Interviewer: We start with a 67-residue minibinder against a DUF1697 domain-containing protein from Moraxella bovoculi.

Target: MTRYALLLRGVNMMGKNTLVMSRFVQDLTGLGLYNVSHYINSGNVFFDSNRAVVDLYACIQECLAEKHGLGMDFVLVSSDVLHDEWRNLPAFWHDDNLKKEVLFFMPNFDVDGFVALASDWQLKNECLYIGRTAIFWASAKNGSVYRHELIKPKLLKNLSIRNAKTFNAIFDFL

Starting binder: MALSRREQRQVYYRAARLYLRGDREEARRLLARLLRDHPDFFSHPSEHGIYIGAALELFAEVARERR

In silico complex, binder last:
């Protein structure tokens, strides 16, 4: 039995991509997923399953499309992978004086291409960690030059953003 | 010949990209050479640029093997 985090992108935002989280949790339970729960309305869902990840992805994607009208990709990641990520975060992530965000990789995000793109960046008031599951960004009070690059449509369409508070809260469910 | 800090960062980024593409032995050799020639590379975090998890993981393996 494997514990998973299911992280949706852009649900319940400004009246768009409406998803009633209690109904979605009920539907996932009906698919045979166990111990299904959610955290807040931004699409953070957690469950146990023995099914192969490719089959989980397909059935969840079908459920979103057929029962909720949402044709989308999403992040599906195991508890073990996220805990390993947490253990390997660099020191800047633990500096409480920094503004911090996590940009999770959607399926097919080109990590190699991103490293090539970012290799010329001259970080001053910002820190970046390119992890296994996400880009971890942090900034001193006035640093946002490279955050602006991260949220451009070419990159953002394949990233799912969470603030540090939400990221930390995910581990209470894993 | 000695590499500038910028050149050291480019070697680090190249090793990380090789690792991500699955060429782990070449990535390991490149990073081992960087550490041998510039053992204080990670002592100056403001000069690393971007932290790359794959390269940090490989770096720890290379450092352990040299002990």
């Amino acid at each position: 039995m494997t514990r998973y985090a299911l992280l949706l992108r852009g649900v319940n935002m400004m009246g768009k991509n409406t998803l009633v989280m209690s109904r979605f949790v009920q539907d996932l339970t009906g698919l045979g997923l166990y111990n299904v729960s959610h955290y807040i309305n931004s699409g953070n869902v957690f469950f146990d399953s023995n099914r192969a990840v490719v089959d989980l992805y397909a059935c969840i994607q079908e459920c979103l499309a057929e029962k909720h009208g949402l044709g989308m990709d999403f992040v599906l990641v195991s508890s073990d992978v996220l805990h390993d990520e947490w253990r390997n975060l660099p020191a800047f992530w633990h500096d409480d004086n920094l503004k911090k965000e996590v940009l999770f990789f959607m399926p097919n995000f080109d990590v190699d291409g991103f490293v090539a793109l970012a290799s010329d960046w001259q970080l001053k008031n910002e820190c970046l960690y390119i992890g296994r599951t996400a880009i971890f960004w942090a900034s001193a009070k006035n640093g946002s030059v490279y955050r602006h690059e991260l949220i451009k449509p070419k990159l953002l369409k394949n990233l799912s953003i969470r603030n540090a508070k939400t990221f930390n809260a995910i581990f209470d469910f894993l | 010949m000695a590499l500038s800090r910028r050149e050291q960062r480019q070697v680090y980024y190249r090793a990380a990209r090789l690792y991500l593409r699955g060429d782990r032995e070449e990535a390991r050799r490149l990073l081992a050479r960087l550490l041998r020639d510039h053992p204080d590379f990670f002592s100056h975090p403001s000069e690393h640029g971007i932290y790359i998890g794959a390269a940090l993981e490989l770096f720890a393996e290379v450092a352990r093997e040299r002990r």

How does it sit?

Designer: Every structure and outcome here is predicted, not measured. The binder's first helix lies against target residues Val111 to Ser119, with its Arg17 and Arg21 forming salt bridges to target Asp112. A binder loop sets Ile50 into a hydrophobic patch and pairs its backbone with the target strand at Leu128 and Ile130.

Interviewer: That is our first reference. Say we engineer in p.Arg17His and p.Arg21Asp. Gain, loss, or no real change in binding?

Designer: A predicted loss. Both arginines that pair with target Asp112 are gone, and the binder has no reliable placement. Asp21 may also repel that carboxylate, but the trial cannot separate the mutations.

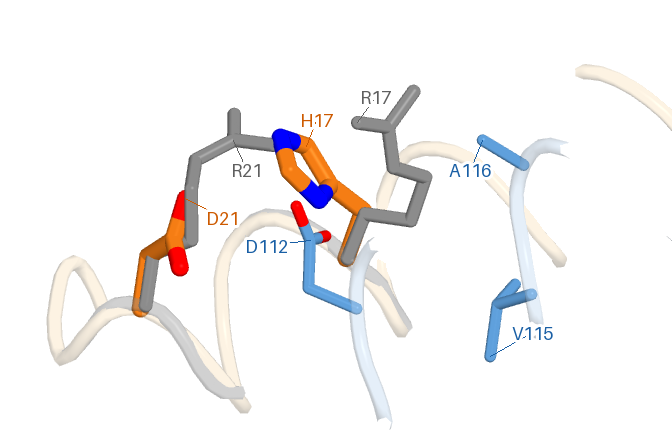
Binder p.Arg17His and p.Arg21Asp overlaid on the earlier pose, with old side chains gray, new ones orange, and target Asp112, Val115 and Ala116 blue. Only one of the repeated predictions is pictured each time, with dashes for its possible hydrogen bonds; the description keeps to bonds found in a majority of the models.

Interviewer: If the reference acquires p.Arg21Val alone, which way does binding move?

Designer: Downward, the prediction says, with no clear docking. Valine is short and uncharged, so it probably cannot replace the salt bridge to target Asp112.

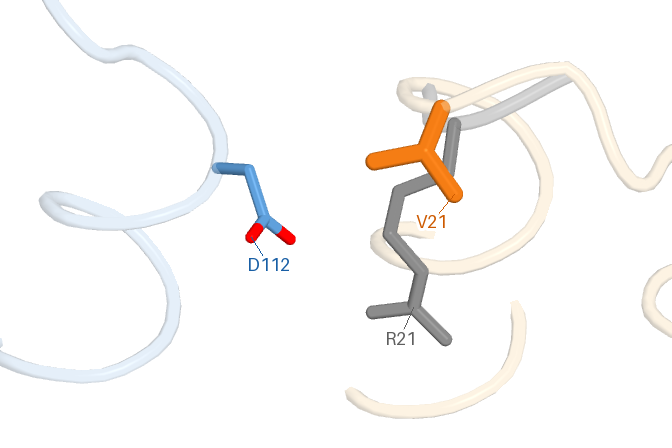
Binder p.Arg21Val with target Asp112.

Interviewer: Choose one label for p.Tyr13Asn: beneficial, detrimental, or neutral.

Designer: Detrimental, as modelled. The tyrosine rests against target Ser119, and with small, polar asparagine the placement becomes uncertain. The ring's broad surface seems to matter.

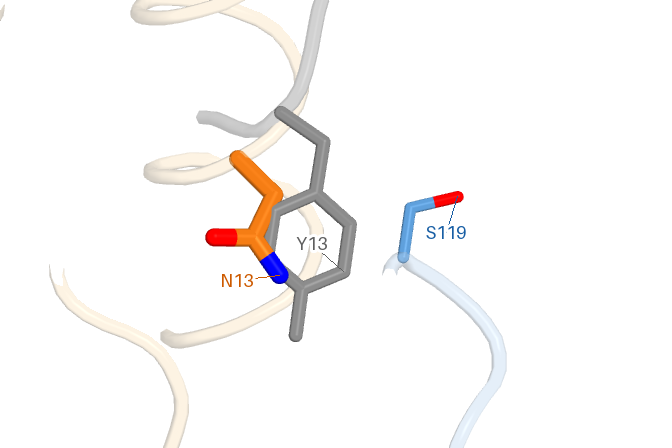
Binder p.Tyr13Asn with target Ser119.

Interviewer: Characterise the effect of p.Arg9Gln on binding.

Designer: Favourable: predicted binding improves, and this becomes the reference. Neither residue holds a steady target contact, but binder Arg6 gains a hydrogen bond to the backbone of target Ser119, so the benefit may be indirect.

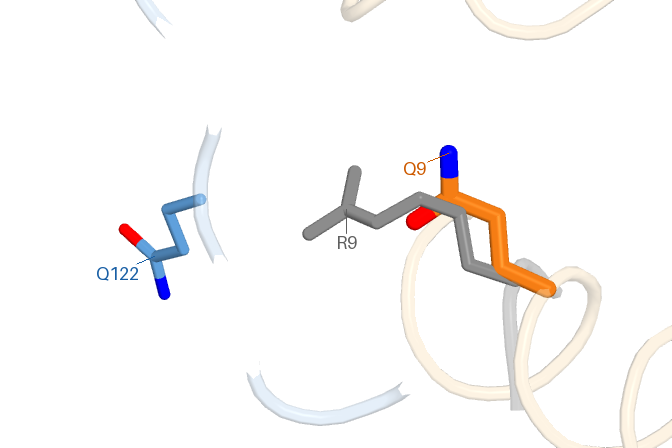
Binder p.Arg9Gln with target Gln122.

Interviewer: Say we add p.Arg17Ile. Gain, loss, or no real change?

Designer: A computed loss, without a dependable pose. Arg17 lies against target Val115 and Ala116 while pairing with Asp112. Isoleucine cannot supply the charge, which appears to matter in this version of the binder.

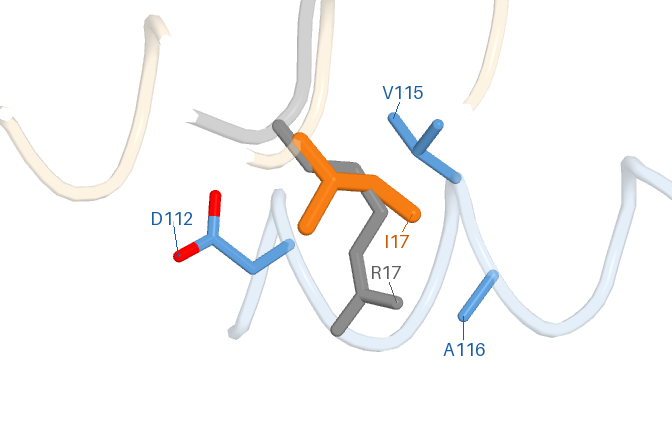
Binder p.Arg17Ile with target Asp112, Val115 and Ala116.

Interviewer: Suppose the reference acquires p.Gly49Phe. Where does binding go?

Designer: Upward, by prediction, and Phe49 is carried forward. Like the glycine, it only grazes target Leu123 and Leu128, so the contacts do not explain the gain.

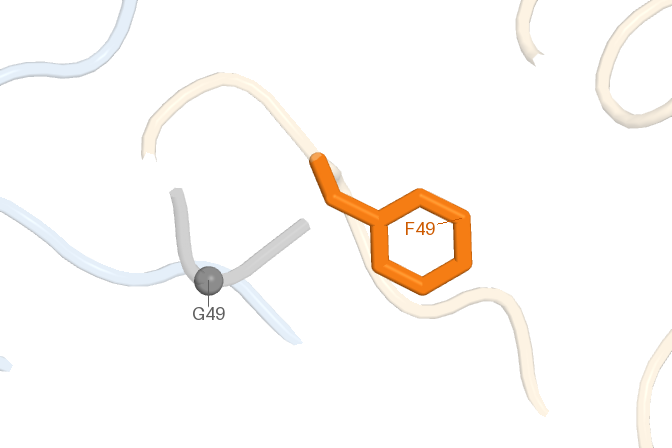
Binder p.Gly49Phe, with the old binder overlaid on the new pose and no target residue near enough to draw.

Interviewer: Beneficial, detrimental, or neutral: p.Tyr51Ile with p.Gly53Met?

Designer: Detrimental, in the prediction. The backbone bonds to the target strand survive, and Met53 adds contacts with target Asn88, Tyr129, Gly131 and Arg132. Ile51 keeps target Pro90 and Tyr129 but loses Phe92. Either the missing ring or bulk in place of glycine could be responsible; extra contacts need not mean a better fit.

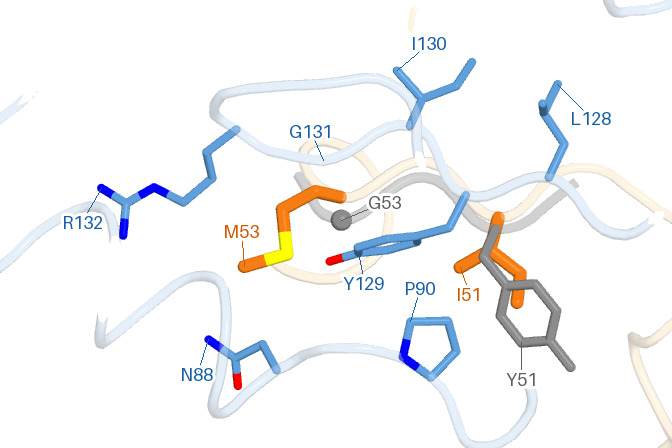
Binder p.Tyr51Ile and p.Gly53Met with target Asn88, Pro90 and Leu128 through Arg132.

Interviewer: Characterise p.Tyr13Leu together with p.Phe49Val.

Designer: Strongly unfavourable: predicted binding suffers badly, and no convincing pose emerges. The binder loses one ring against target Ser119 and another near Leu123 and Leu128. That fits the earlier sensitivity of Tyr13, though either mutation may contribute.

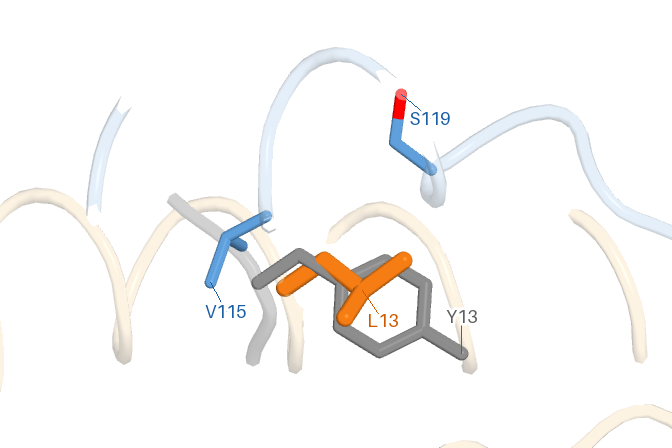
Binder p.Tyr13Leu with target Val115 and Ser119.

Interviewer: Say we introduce p.Leu20Arg. Gain, loss, or neither?

Designer: A modelled loss. Leu20 touches target Val111 and Asp112. Arginine keeps the Val111 contact and forms a salt bridge to Asp112, but binder Arg17 loses its own bridge and Arg21 its packing there. The arginines seem to compete for one carboxylate.

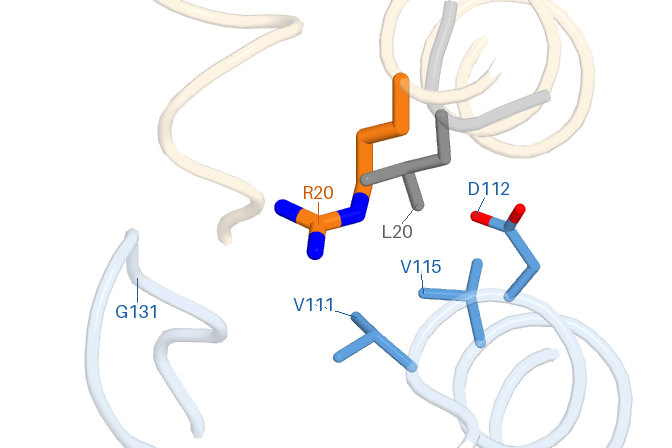
Binder p.Leu20Arg with target Val111, Asp112, Val115 and Gly131.

Interviewer: And if the reference acquires p.Leu20Lys, which direction?

Designer: Sharply downward, as computed. With lysine replacing the leucine beside target Val111 and Asp112, the binder cannot be placed reliably. Both substitutions suggest that another positive charge suits this spot poorly.

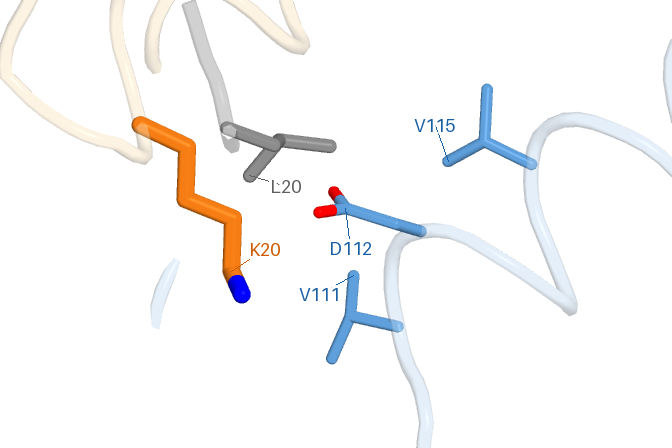
Binder p.Leu20Lys with target Val111, Asp112 and Val115.

Interviewer: Choose a label for p.His48Ile plus p.Ile50Phe.

Designer: Highly detrimental, by prediction, with the docking unresolved. His48 hydrogen-bonds to the backbone of target Leu123 and touches Lys124, while Ile50 nestles among target Ala118, Leu123, Leu128 and Ile130. The pair may remove a polar anchor, crowd that patch, or both.

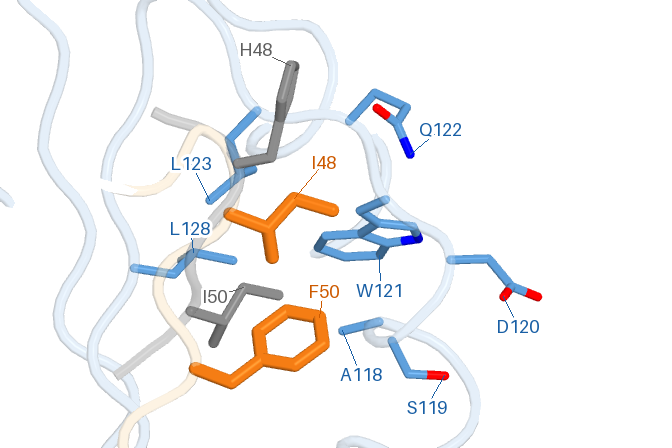
Binder p.His48Ile and p.Ile50Phe overlaid on the earlier pose, with target Ala118 through Leu123 and Leu128.

Interviewer: Characterise the effect of p.Arg6Ala with p.Arg17Ile.

Designer: Strongly favourable: predicted binding improves greatly, giving a new reference. Arg6 by now only brushes target Asp120 and Gln122, and alanine makes no lasting contact. Ile17 gives up target Asp112 but stays against Val115 and Ala116, a natural nonpolar match. Elsewhere, binder Ala54 gains a backbone hydrogen bond with target Ile130, binder Leu56 meets target Asn88, and binder Leu20 leaves target Val111.

Interviewer: How does that square with the trial of p.Arg17Ile alone?

Designer: Context evidently matters. This binder also carries Ala6 and Phe49, which may let it settle differently. Neither new mutation can take sole credit.

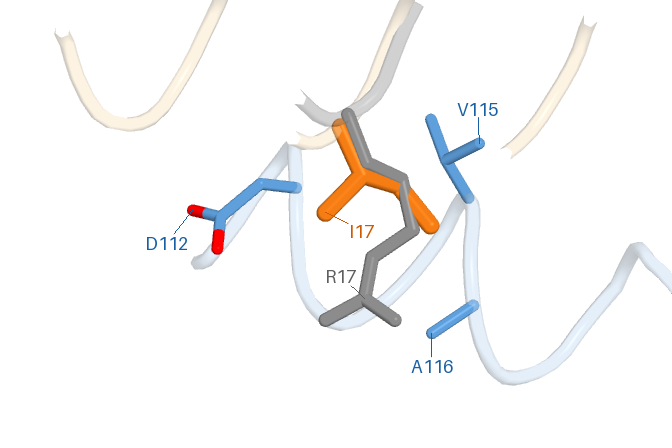
Binder p.Arg17Ile with target Asp112, Val115 and Ala116.

Interviewer: Say we engineer in p.His48Trp and p.Tyr51Ile. Gain, loss, or no real change?

Designer: A large predicted loss, leaving no trustworthy pose. His48 touches target Gln122 and bonds to the Leu123 backbone, while Tyr51 lies against target Tyr129. Tryptophan may be too bulky, or isoleucine a poor substitute for the ring.

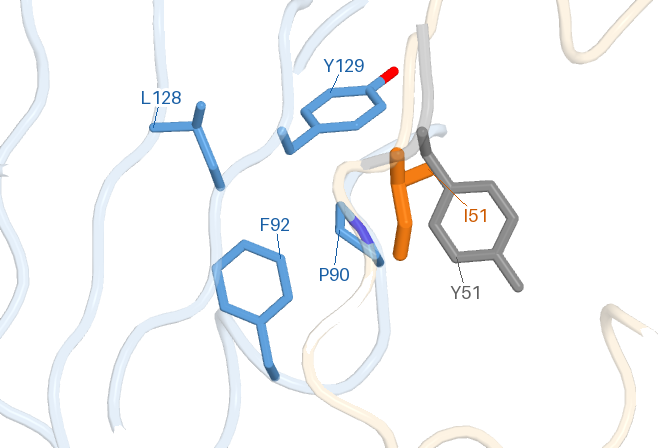
Binder p.Tyr51Ile with target Pro90, Phe92, Leu128 and Tyr129.

Interviewer: If the reference acquires p.Glu47Asn, which way does binding move?

Designer: Downward, in the model. Glu47 only skims target Leu123, and asparagine has no stable contact. Yet binder Ile50 loses Leu123, and the contacts just gained by Ala54 and Leu56 vanish, although Leu20 regains target Val111. Glu47 may help position the loop.

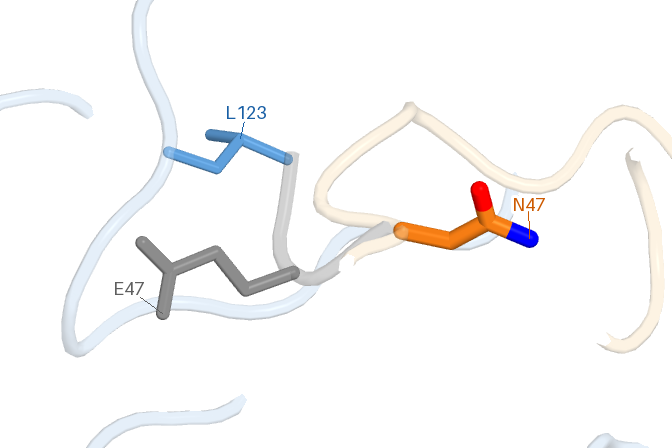
Binder p.Glu47Asn with target Leu123.

Interviewer: One label for p.Ile50Phe alone?

Designer: Detrimental, with a large predicted drop and no credible placement. Isoleucine fits among target Ala118, Leu123, Leu128 and Ile130. Phenylalanine is also hydrophobic, so its size and shape are the likely problem.

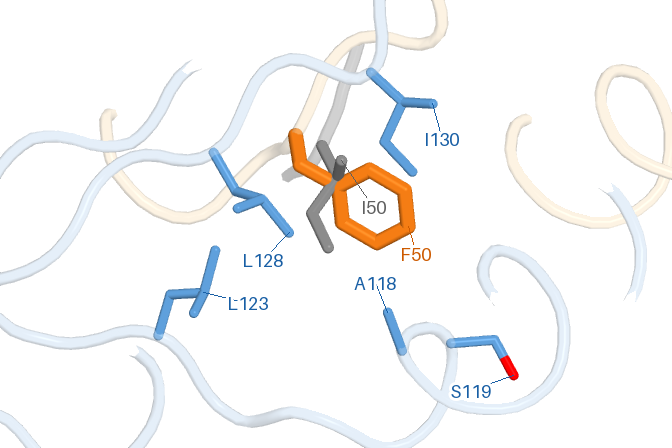
Binder p.Ile50Phe with target Ala118, Ser119, Leu123, Leu128 and Ile130.

Interviewer: Which design ranks highest overall?

Designer: The one carrying p.Arg6Ala, p.Arg9Gln, p.Arg17Ile and p.Gly49Phe. It is predicted to bind far better than the start, with a confidently modelled interface.

Its sequence: MALSRAEQQQVYYRAAILYLRGDREEARRLLARLLRDHPDFFSHPSEHFIYIGAALELFAEVARERR

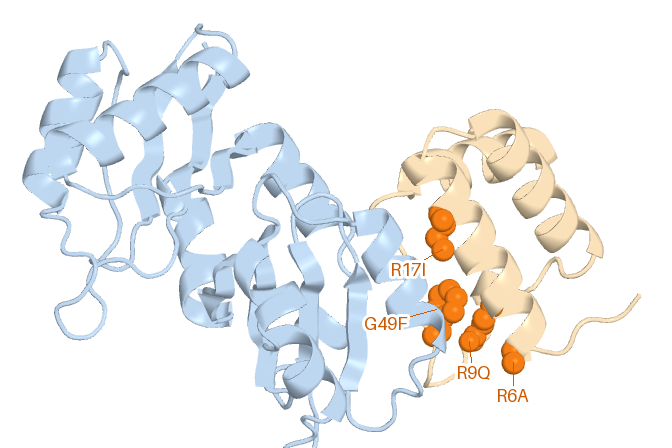
The whole final complex, with the target pale blue, the binder pale orange, and side chains that differ from the start as orange spheres.

Interviewer: So what does this target want from a binder?

Designer: On the binder's first helix, the predictions favour aromatic Tyr13 against target Ser119, whose backbone also bonds to binder Gln10, and positive Arg21 paired with target Asp112. Leucine suits position 20. Nonpolar Ile17 suits target Val115 and Ala116, but is favoured here only alongside binder Ala6 and Phe49.

In the binder's loop, they favour Ile50 in the hydrophobic patch, His48 bonding to target Leu123, and Tyr51 against target Tyr129, with the backbones of Tyr51, Gly53 and Ala54 bonding to target Ile130. Binder Gln9, Glu47 and Phe49 are preferred despite little direct contact.

They argue against a positive charge at 20, losing the charge at 21, a small side chain at 13, or phenylalanine at 50.